What does this patch of protein ask of a partner? It is a mixed surface. Its strands offer greasy and aromatic side chains, with an arginine and a glutamate set among them, while its loops present small polar groups, an aspartate and stretches of exposed backbone. A binder has to cover the greasy parts, answer each charge with its opposite, and leave few polar groups without a partner.

Whose surface is it? It belongs to a DUF4348 domain-containing protein from Cloacibacterium, and the sequence shown may be one domain of it. The binder is a 70-residue minibinder built from helices. Every structure here is a computer model, and every effect on binding is a forecast drawn from such models, not a laboratory measurement.

The target reads: MKIILPIFILIIFSNCQDQKIENNFNPQENQVLTVEEDFNAFFEKFKKDSVFQKQRVVFPLKVRIFNTDNLKTEENSLEEKNYEFLKIDENEVSIEKKISKDSVKIILKGKDNGIYIETQFLKDNGIWKLESYNDQST

The starting binder reads: MSAEELLKKYPEDFREFMEKVDKEIKKAGGSPEEARKKRKFYAIFYLRIMRNHGPEAYREAKKEALAALQ

Predicted starting complex, target first:
């Protein structure tokens, strides 16, 4: 069974990836012992950089897909060799964030086209990673 | 709310809707393939209305949906 991941379209970034956050790292009271990555900064890079994105996926990736033929969710695992870049076109979907201390759920919703995809991110040792992908589209 | 969560939260409501859909499909007398496609269409209709608008909006839309089946 093939898993089709991409939500279409080149994301046109008005934000340059050269946005440095050096001033955000200036609090030297933060011992490097606890790397605490800001989710919003992580997610902006995650969306844009295909190499970075793949490095931040937990493999095997938990994948759930709602099957509209039998109205049941099928569960699978995706291996790194089969991973495809998750493209997020903000002109075609809205993004909803549900933020907790060490967990963020990103929900991608289409308008009137049934797209509904949940991605779960977990912070482990201060670093955000994609842990699961749940396509509940109808 | 995901489609899976909706079906778990409102199983009785979904079943009642689909029973009425099935009655109308049977009255129409179409082929088994046509019946399957219609059942799928109205199951998806339920899920999208409930997800986007909630149970109160669904109650208002239900009458229209069933009438369209006829």
């Amino acid at each position: 069974m093939k898993i089709i991941l991409p939500i279409f379209i080149l994301i046109i970034f008005s934000n340059c990836q050269d946005q440095k956050i050096e001033n955000n790292f200036n609090p030297q009271e933060n011992q490097v012992l606890t790397v605490e990555e800001d989710f919003n900064a992580f997610f902006e890079k995650f969306k844009k950089d295909s190499v970075f994105q793949k490095q931040r996926v937990v493999f095997p990736l938990k994948v759930r897909i709602f099957n509209t033929d039998n109205l049941k969710t099928e569960e699978n695992s995706l291996e790194e060799k089969n991973y495809e870049f998750l493209k997020i076109d903000e002109n075609e979907v809205s993004i909803e964030k549900k933020i907790s201390k060490d967990s963020v759920k990103i929900i991608l919703k289409g308008k009137d086209n049934g797209i509904y995809i949940e991605t779960q991110f977990l912070k482990d040792n201060g670093i955000w990673k994609l842990e699961s992908y749940n396509d509940q589209s109808t | 709310m995901s489609a899976e969560e909706l079906l778990k939260k409102y199983p009785e409501d979904f079943r009642e809707f689909m029973e009425k859909v099935d009655k109308e499909i049977k009255k129409a007398g179409g082929s088994p393939e046509e019946a399957r496609k219609k059942r799928k269409f109205y199951a998806i209709f339920y899920l999208r209305i409930m997800r986007n608008h909630g149970p109160e909006a669904y109650r208002e839309a239900k009458k229209e949906a069933l009438a369209a089946l006829q």

How does the starting binder meet the site? In the model, helix 1 lays A3 and L7 against the target's F66, and E4 forms a salt bridge with the target's R64. E5 is less comfortable, close to the like-charged E118. F14 on helix 2 and A43 on helix 3 cover L71. Further along helix 3, K40 pairs with D69, I44 touches T68, L47 reaches F66 and T138, and R48 and R51 hydrogen-bond to the loops. This design is the first running best, and each mutant is compared with whichever design holds that place at the time.

What is the effect of I44M on the binder's affinity for the target? No discernible effect is predicted. On helix 3, I44 packs against the target's T68; M44 does too, and also reaches T138. Meanwhile, neighboring A43 loses its contact with L71. The gain and the loss may roughly cancel, and the running best stays as it is.

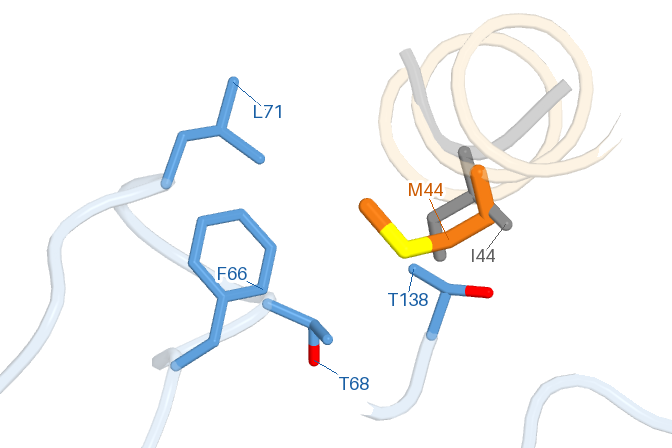
Close-up of I44M, with the old side chain gray, the new one orange, and the target's F66, T68, L71 and T138 blue. Each close-up shows one of several predicted models, with close polar atoms joined by dashes; the discussion ignores those that don't recur across predictions.

Is A3W bad news for binding? Yes, the prediction is that binding suffers badly. A3 is a small residue at the start of helix 1, resting on the target's F66 while its backbone hydrogen-bonds to Q136. The model finds no dependable placement for W3. A likely reason is size: tryptophan is far bulkier than alanine, and this spot may lack the room. The mutation is not kept.

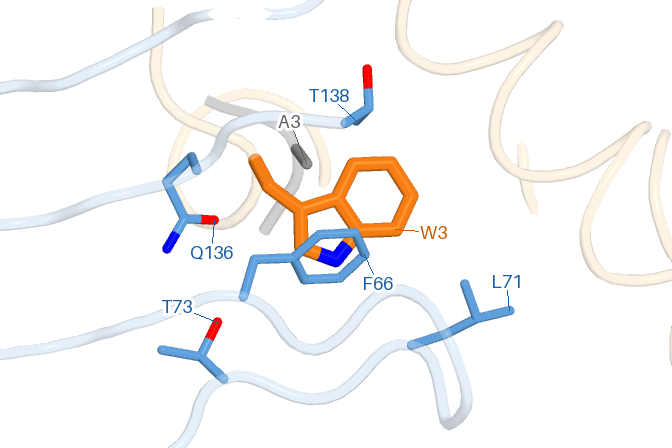
Close-up of A3W, with the target's F66, L71, T73, Q136 and T138.

Is the interaction with the target likely to be reinforced by I44V/E60A? Yes, it is predicted to be reinforced, and this mutant becomes the running best. V44 keeps the contact with the target's T68 and adds T138. E60, on helix 4, has no steady contact with the target, and neither does A60. The slimmer valine may suit the two threonines, but M44 touches the same pair without a predicted gain, so contacts alone don't explain the result. Nor can the two mutations be credited separately.

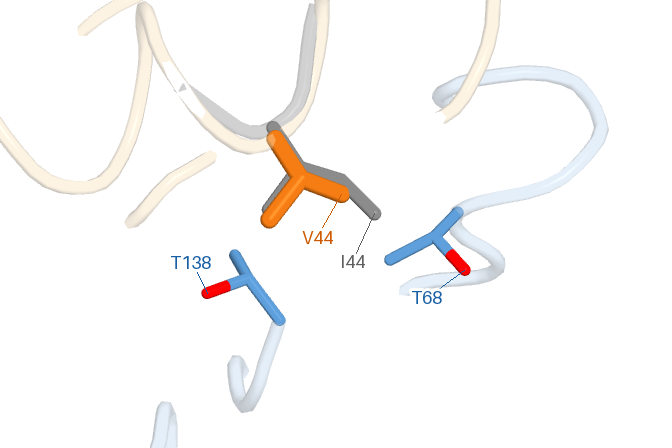
Close-up of I44V, with the target's T68 and T138.

Stronger binder, weaker binder, or no change: where does R51L belong? Weaker binder, by prediction. On helix 3, R51 lies against the target's Y116 and hydrogen-bonds to the backbone of G114 and Q136. L51 still covers Y116 but cannot form those hydrogen bonds, which probably accounts for part of the loss. The pose also shifts, and E4 gives up its salt bridge with R64. New hydrogen bonds from M1, E4 and N52 do not appear to compensate. R51 stays.

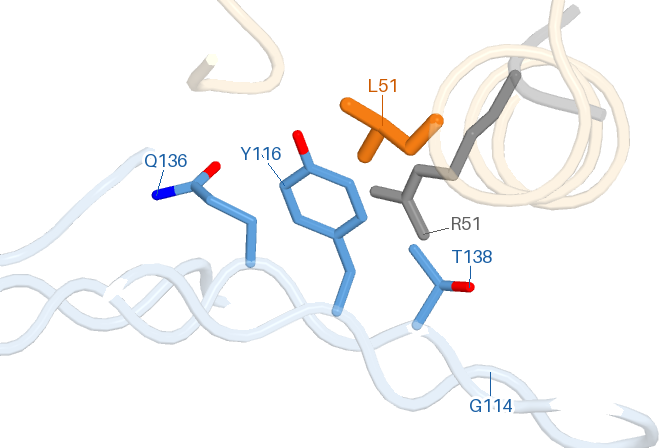
Close-up of R51L, with the target's G114, Y116, Q136 and T138.

In what direction, if any, would L6I/K40R move binding to the target? In no direction, according to the prediction. L6, on helix 1, has no steady target contact, and I6 has none either. K40, on helix 3, pairs with the target's D69 and packs against T68; R40 does the same and adds a hydrogen bond to T68. The positive charge facing D69 is preserved, which plausibly explains the calm. The running best is unchanged.

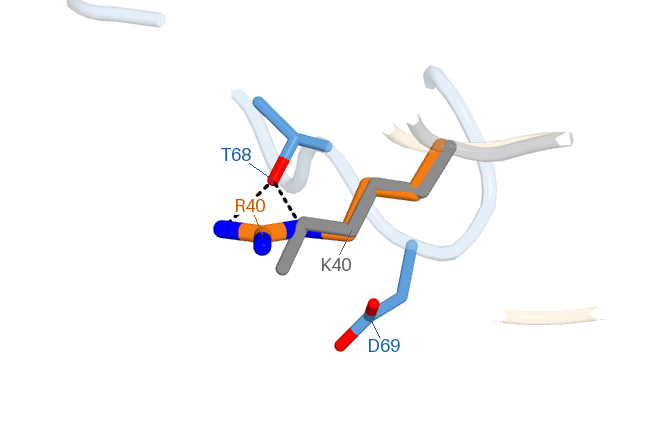
Close-up of K40R, with the target's T68 and D69.

Should the S2T/M18L mutant be considered a downgrade from the running best? Yes, a predicted downgrade. In the loop before helix 1, S2 touches the target's Q136, and T2 adds Y116. M18, on helix 2, makes no steady contact, while L18 only grazes L71. Around them, F14 loses L71, L47 loses T138, and A3 loses its backbone hydrogen bond to Q136, against one new contact from R48 to N113. Those losses may explain the decline, but this pair cannot say which mutation causes them.

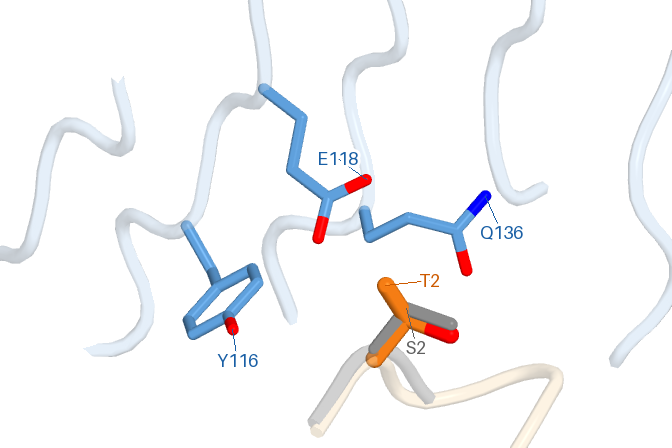
Close-up of S2T from the S2T/M18L mutant, with the target's Y116, E118 and Q136.

What does S2T do to affinity on its own? Nothing discernible, by prediction. T2 rests on the target's Q136 just as S2 does. Both residues are small and carry a hydroxyl, so a neutral result is reasonable. It also suggests that M18L, or the combination, is behind the previous decline. S2 remains in the running best.

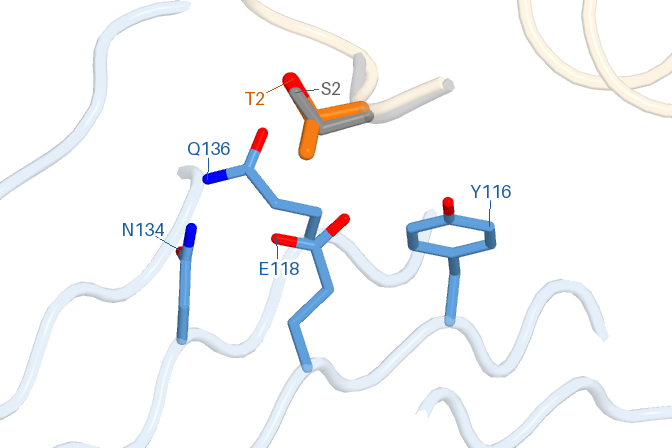
Close-up of S2T as a single mutation, with the target's Y116, E118, N134 and Q136.

Would E4S/A43I be bad news for binding? Yes, very bad news in the prediction. On helix 1, E4 holds a salt bridge with the target's R64 and a backbone hydrogen bond to Q136. S4 keeps the backbone bond and hydrogen-bonds to T73 and Q136, but has no charge to offer R64. On helix 3, I43 covers L71 as A43 does, though neighboring V44 loses T68. The missing charge is a natural suspect, but the two mutations arrive together. Neither is kept.

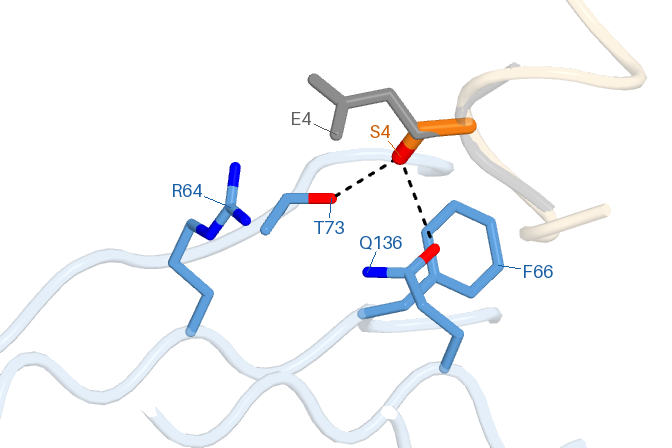
Close-up of E4S, with the target's R64, F66, T73 and Q136.

Is the interaction likely to be reinforced by K23E/K62R? No, it is predicted to be left as it is. K23 sits on helix 2 and K62 on helix 4, and neither has a steady target contact before or after the change. Even reversing the charge at position 23 seems to matter little, presumably because no target residue is near enough to feel it strongly. The running best stands.

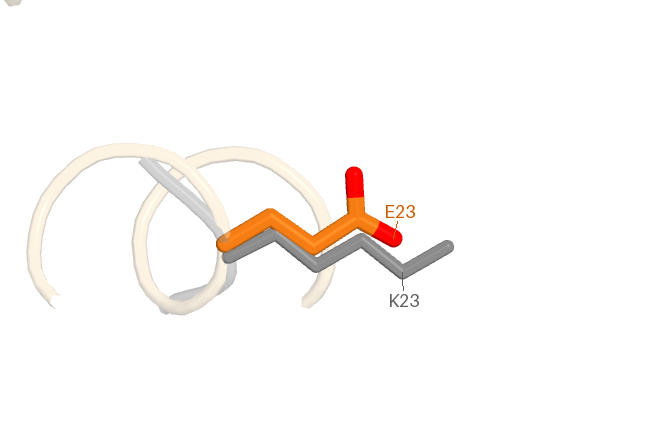
Close-up of K23E, where no target residue is close enough to be drawn.

Into which bin does M18L alone fall: stronger, weaker or unchanged? Weaker, by prediction. L18 grazes the target's L71, which M18 does not steadily touch, yet F14 loses its own contact with L71 and L47 loses T138. R48 gains N113. The change in side-chain shape on helix 2 may disturb these neighbors, so a residue with little direct contact can still matter. M18 stays.

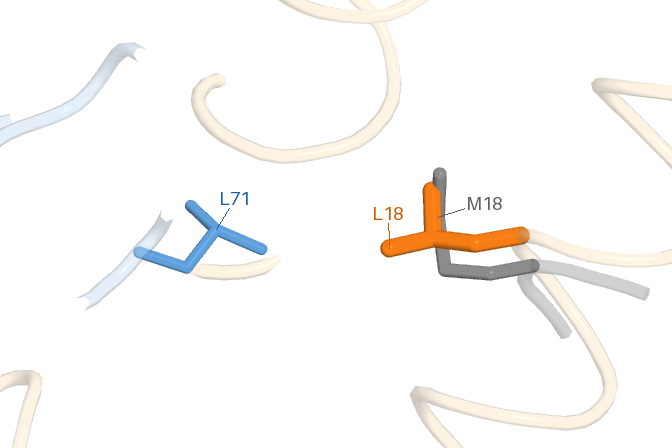
Close-up of M18L as a single mutation, with the target's L71.

Which way, if any, would E4H move binding? Sharply downward, the prediction says. H4 keeps the backbone hydrogen bond to the target's Q136 but loses the salt bridge with R64. Histidine is neutral or positively charged, so it cannot supply the negative charge that glutamate sets against an arginine. Here the mutation stands alone, so the predicted loss belongs to position 4. E4 is retained.

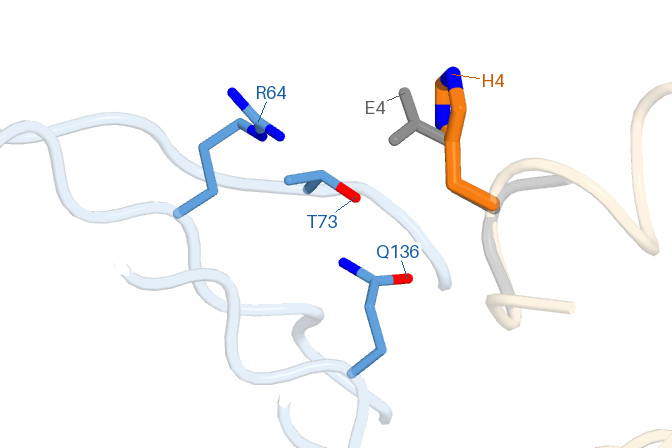
Close-up of E4H, with the target's R64, T73 and Q136.

Is the K20E/K40R mutant a downgrade from the running best? No, the prediction makes it essentially a lateral move. K20, on helix 2, has no steady target contact; E20 touches the target's I4 and L5, two greasy residues that give a charged side chain little to pair with. R40 keeps the salt bridge with D69 and gains a hydrogen bond to T68. The pose shifts, so the contacts are not perfectly comparable, but the preserved positive charge at position 40 fits the neutral outcome.

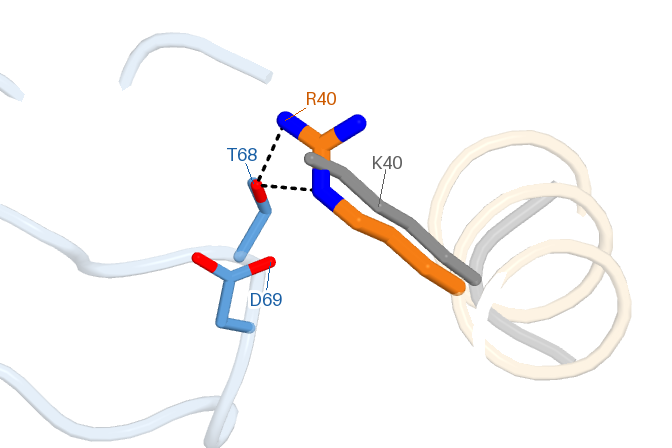
Close-up of K40R from the K20E/K40R mutant, with the target's T68 and D69 and the old binder laid onto the new pose.

What is the effect of A3P/V44I on affinity? None discernible is predicted. P3 still packs on the target's F66 and adds Q136 and T138, though A3's backbone hydrogen bond to Q136 disappears. I44, the starting residue restored, only brushes T68 and T138. Elsewhere, S2 gains Y116, while L47 and R48 lose their packing on T138. R51 trades a hydrogen bond to the backbone of Q136 for one to that of I115. Gains and losses may balance, but the pair hides what each mutation does. The running best keeps A3 and V44.

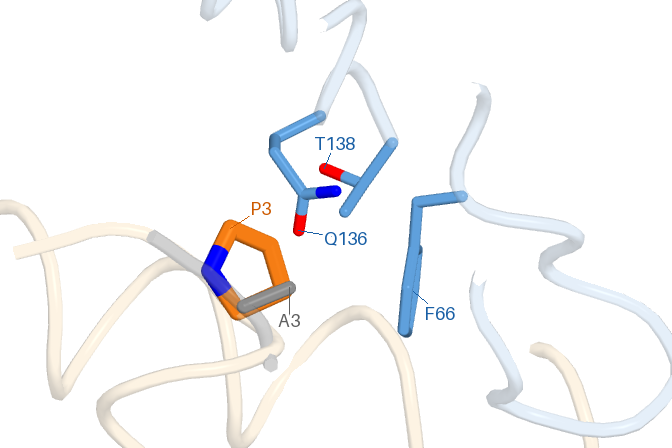
Close-up of A3P, with the target's F66, Q136 and T138.

Is E4L bad news for binding? Yes, the predicted loss is large. L4 merely skims the target's T73 and Q136, and both the salt bridge with R64 and the backbone hydrogen bond to Q136 are gone. E5 also moves out of its awkward closeness to E118, but that brings no visible rescue. A greasy side chain cannot answer the charge of R64, which is the likeliest reason. The mutation is dropped.

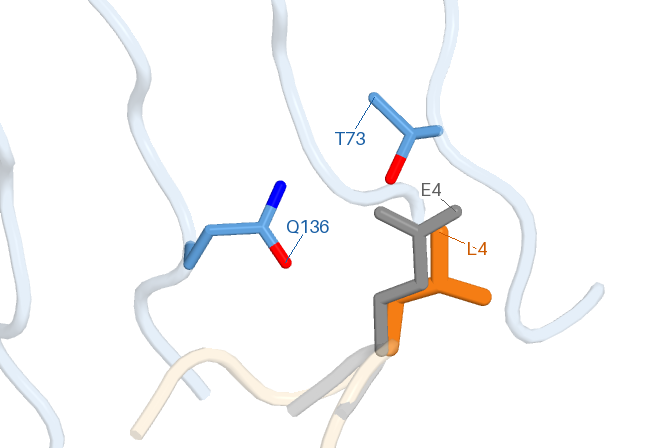
Close-up of E4L as a single mutation, with the target's T73 and Q136 and the old binder laid onto the new pose.

Would E4L/K40E reinforce the interaction? No, it is predicted to be severely undermined. The model gives neither L4 nor E40 a dependable position against the target. E4L removes the negative charge that faces R64, and K40E replaces the positive charge that faces D69 with a negative one, so both charge pairings are lost on paper. Since E4L alone already brings a large predicted loss, the share due to K40E remains unknown. The running best holds.

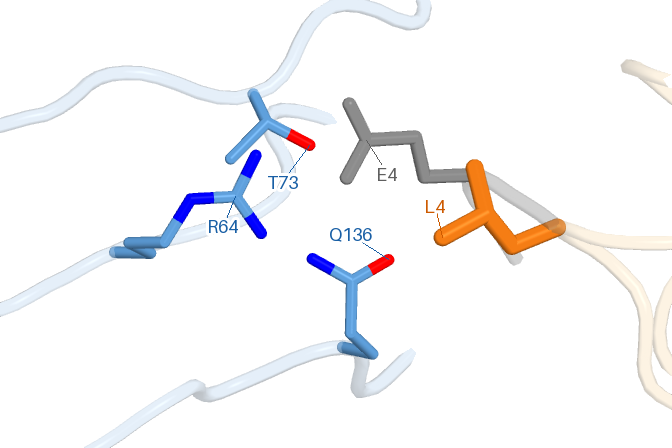
Close-up of E4L from the E4L/K40E mutant, laid onto the earlier design's pose, with the target's R64, T73 and Q136.

Stronger, weaker or no change for D22N/A43S? No change, according to the prediction. D22, on helix 2, has no steady target contact, and neither does N22. On helix 3, S43 still packs against the target's L71, as A43 does. Serine is only a little larger than alanine, so the small footprint there survives. The running best is left alone.

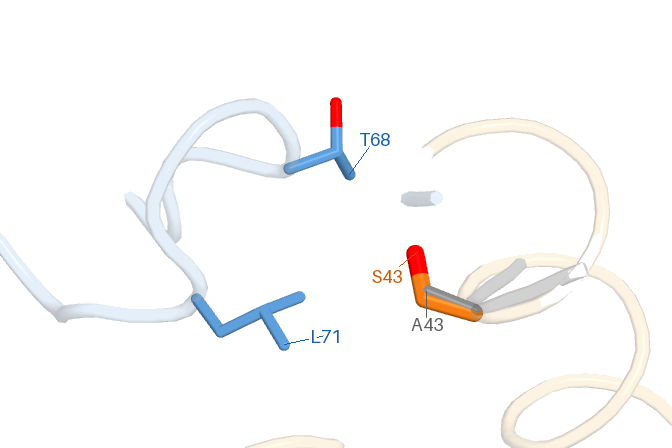
Close-up of A43S, with the target's T68 and L71.

In which direction would E4Q/R51N move binding? Far downward, by prediction. Q4 resembles glutamate in size, hydrogen-bonds to the target's T73 and keeps the backbone bond to Q136, but it is neutral and the salt bridge with R64 is absent. N51 still touches Y116 and gains a backbone hydrogen bond to K109, but R51's hydrogen bonds to the backbone of G114 and Q136 vanish. Either loss could contribute, and the pair does not divide the blame. Both original residues stay.

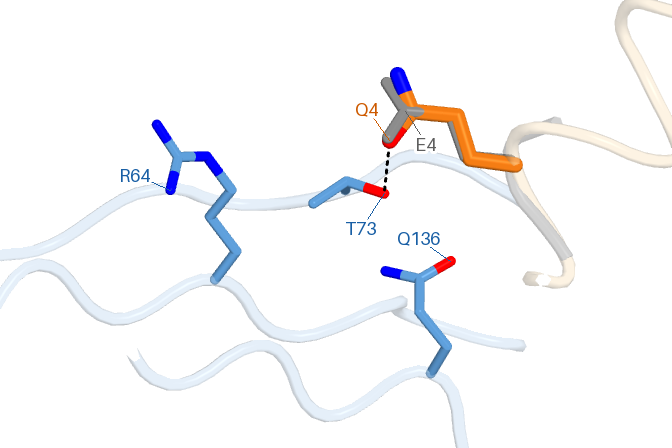
Close-up of E4Q, with the target's R64, T73 and Q136.

Is the S2N mutant a downgrade from the running best? No, a predicted upgrade, and it becomes the running best. S2 touches only the target's Q136; N2 packs on Y116, E118 and Q136 and hydrogen-bonds to E118. Two backbone hydrogen bonds are lost, M1's to Y116 and A3's to Q136. Asparagine is larger than serine and polar without being charged, so it can plausibly engage the acidic E118 without repelling it. That may outweigh the losses.

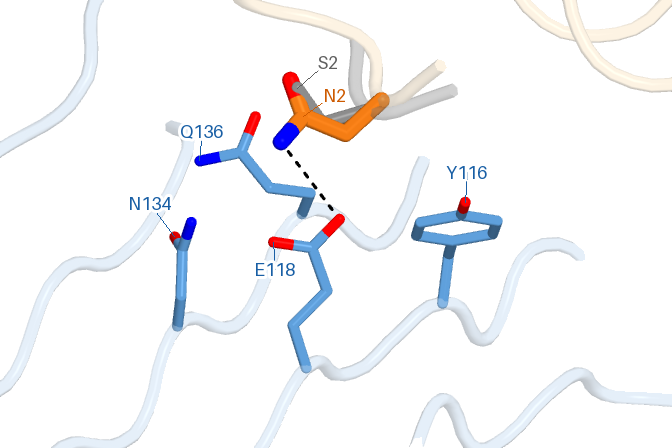
Close-up of S2N, with the target's Y116, E118, N134 and Q136.

Which design is the overall best, then? The last one, which carries S2N, I44V and E60A relative to the start and is predicted to bind better than it.

The final binder reads: MNAEELLKKYPEDFREFMEKVDKEIKKAGGSPEEARKKRKFYAVFYLRIMRNHGPEAYRAAKKEALAALQ

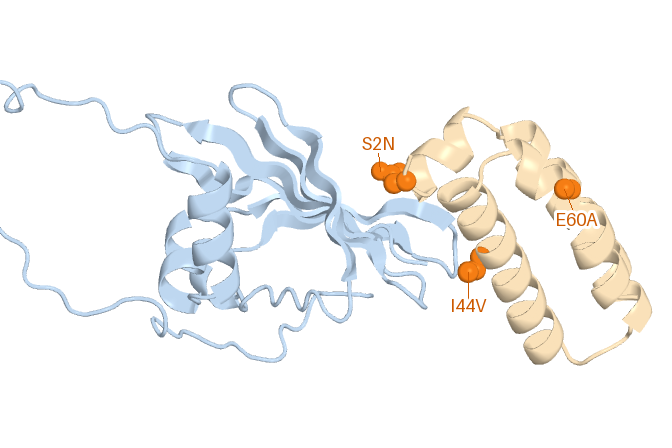
The whole final complex, with the target pale blue, the binder pale orange, and the side chains that differ from the start shown as orange spheres.

What does this target want from a binder? Above all, the predictions favor a negative charge at position 4, facing the target's R64. Histidine and leucine each bring a large predicted loss there on their own, and serine and glutamine do no better in company, even when they keep hydrogen bonds nearby. At position 40 they favor a positive charge facing D69: lysine and arginine look interchangeable, while the acid was tried only alongside a damaging partner.

And the rest of the surface? Position 2 favors a polar, uncharged side chain long enough to reach E118; asparagine does this, while serine and threonine look equivalent to each other. Position 3 should avoid the bulk of tryptophan. Its backbone hydrogen bond to Q136 seems dispensable, since the final design lacks it. Position 51 favors arginine over leucine, although its hydrogen bonds come and go between models and the final one shows only its packing on Y116. Position 43 suits a small residue over L71. Valine at 44 is a sensible choice, but its benefit was never separated from that of E60A. M18 is best left alone despite its lack of steady contact, because leucine there appears to unsettle its neighbors. Changes at positions far from the target, such as 23 and 62, are predicted to do little.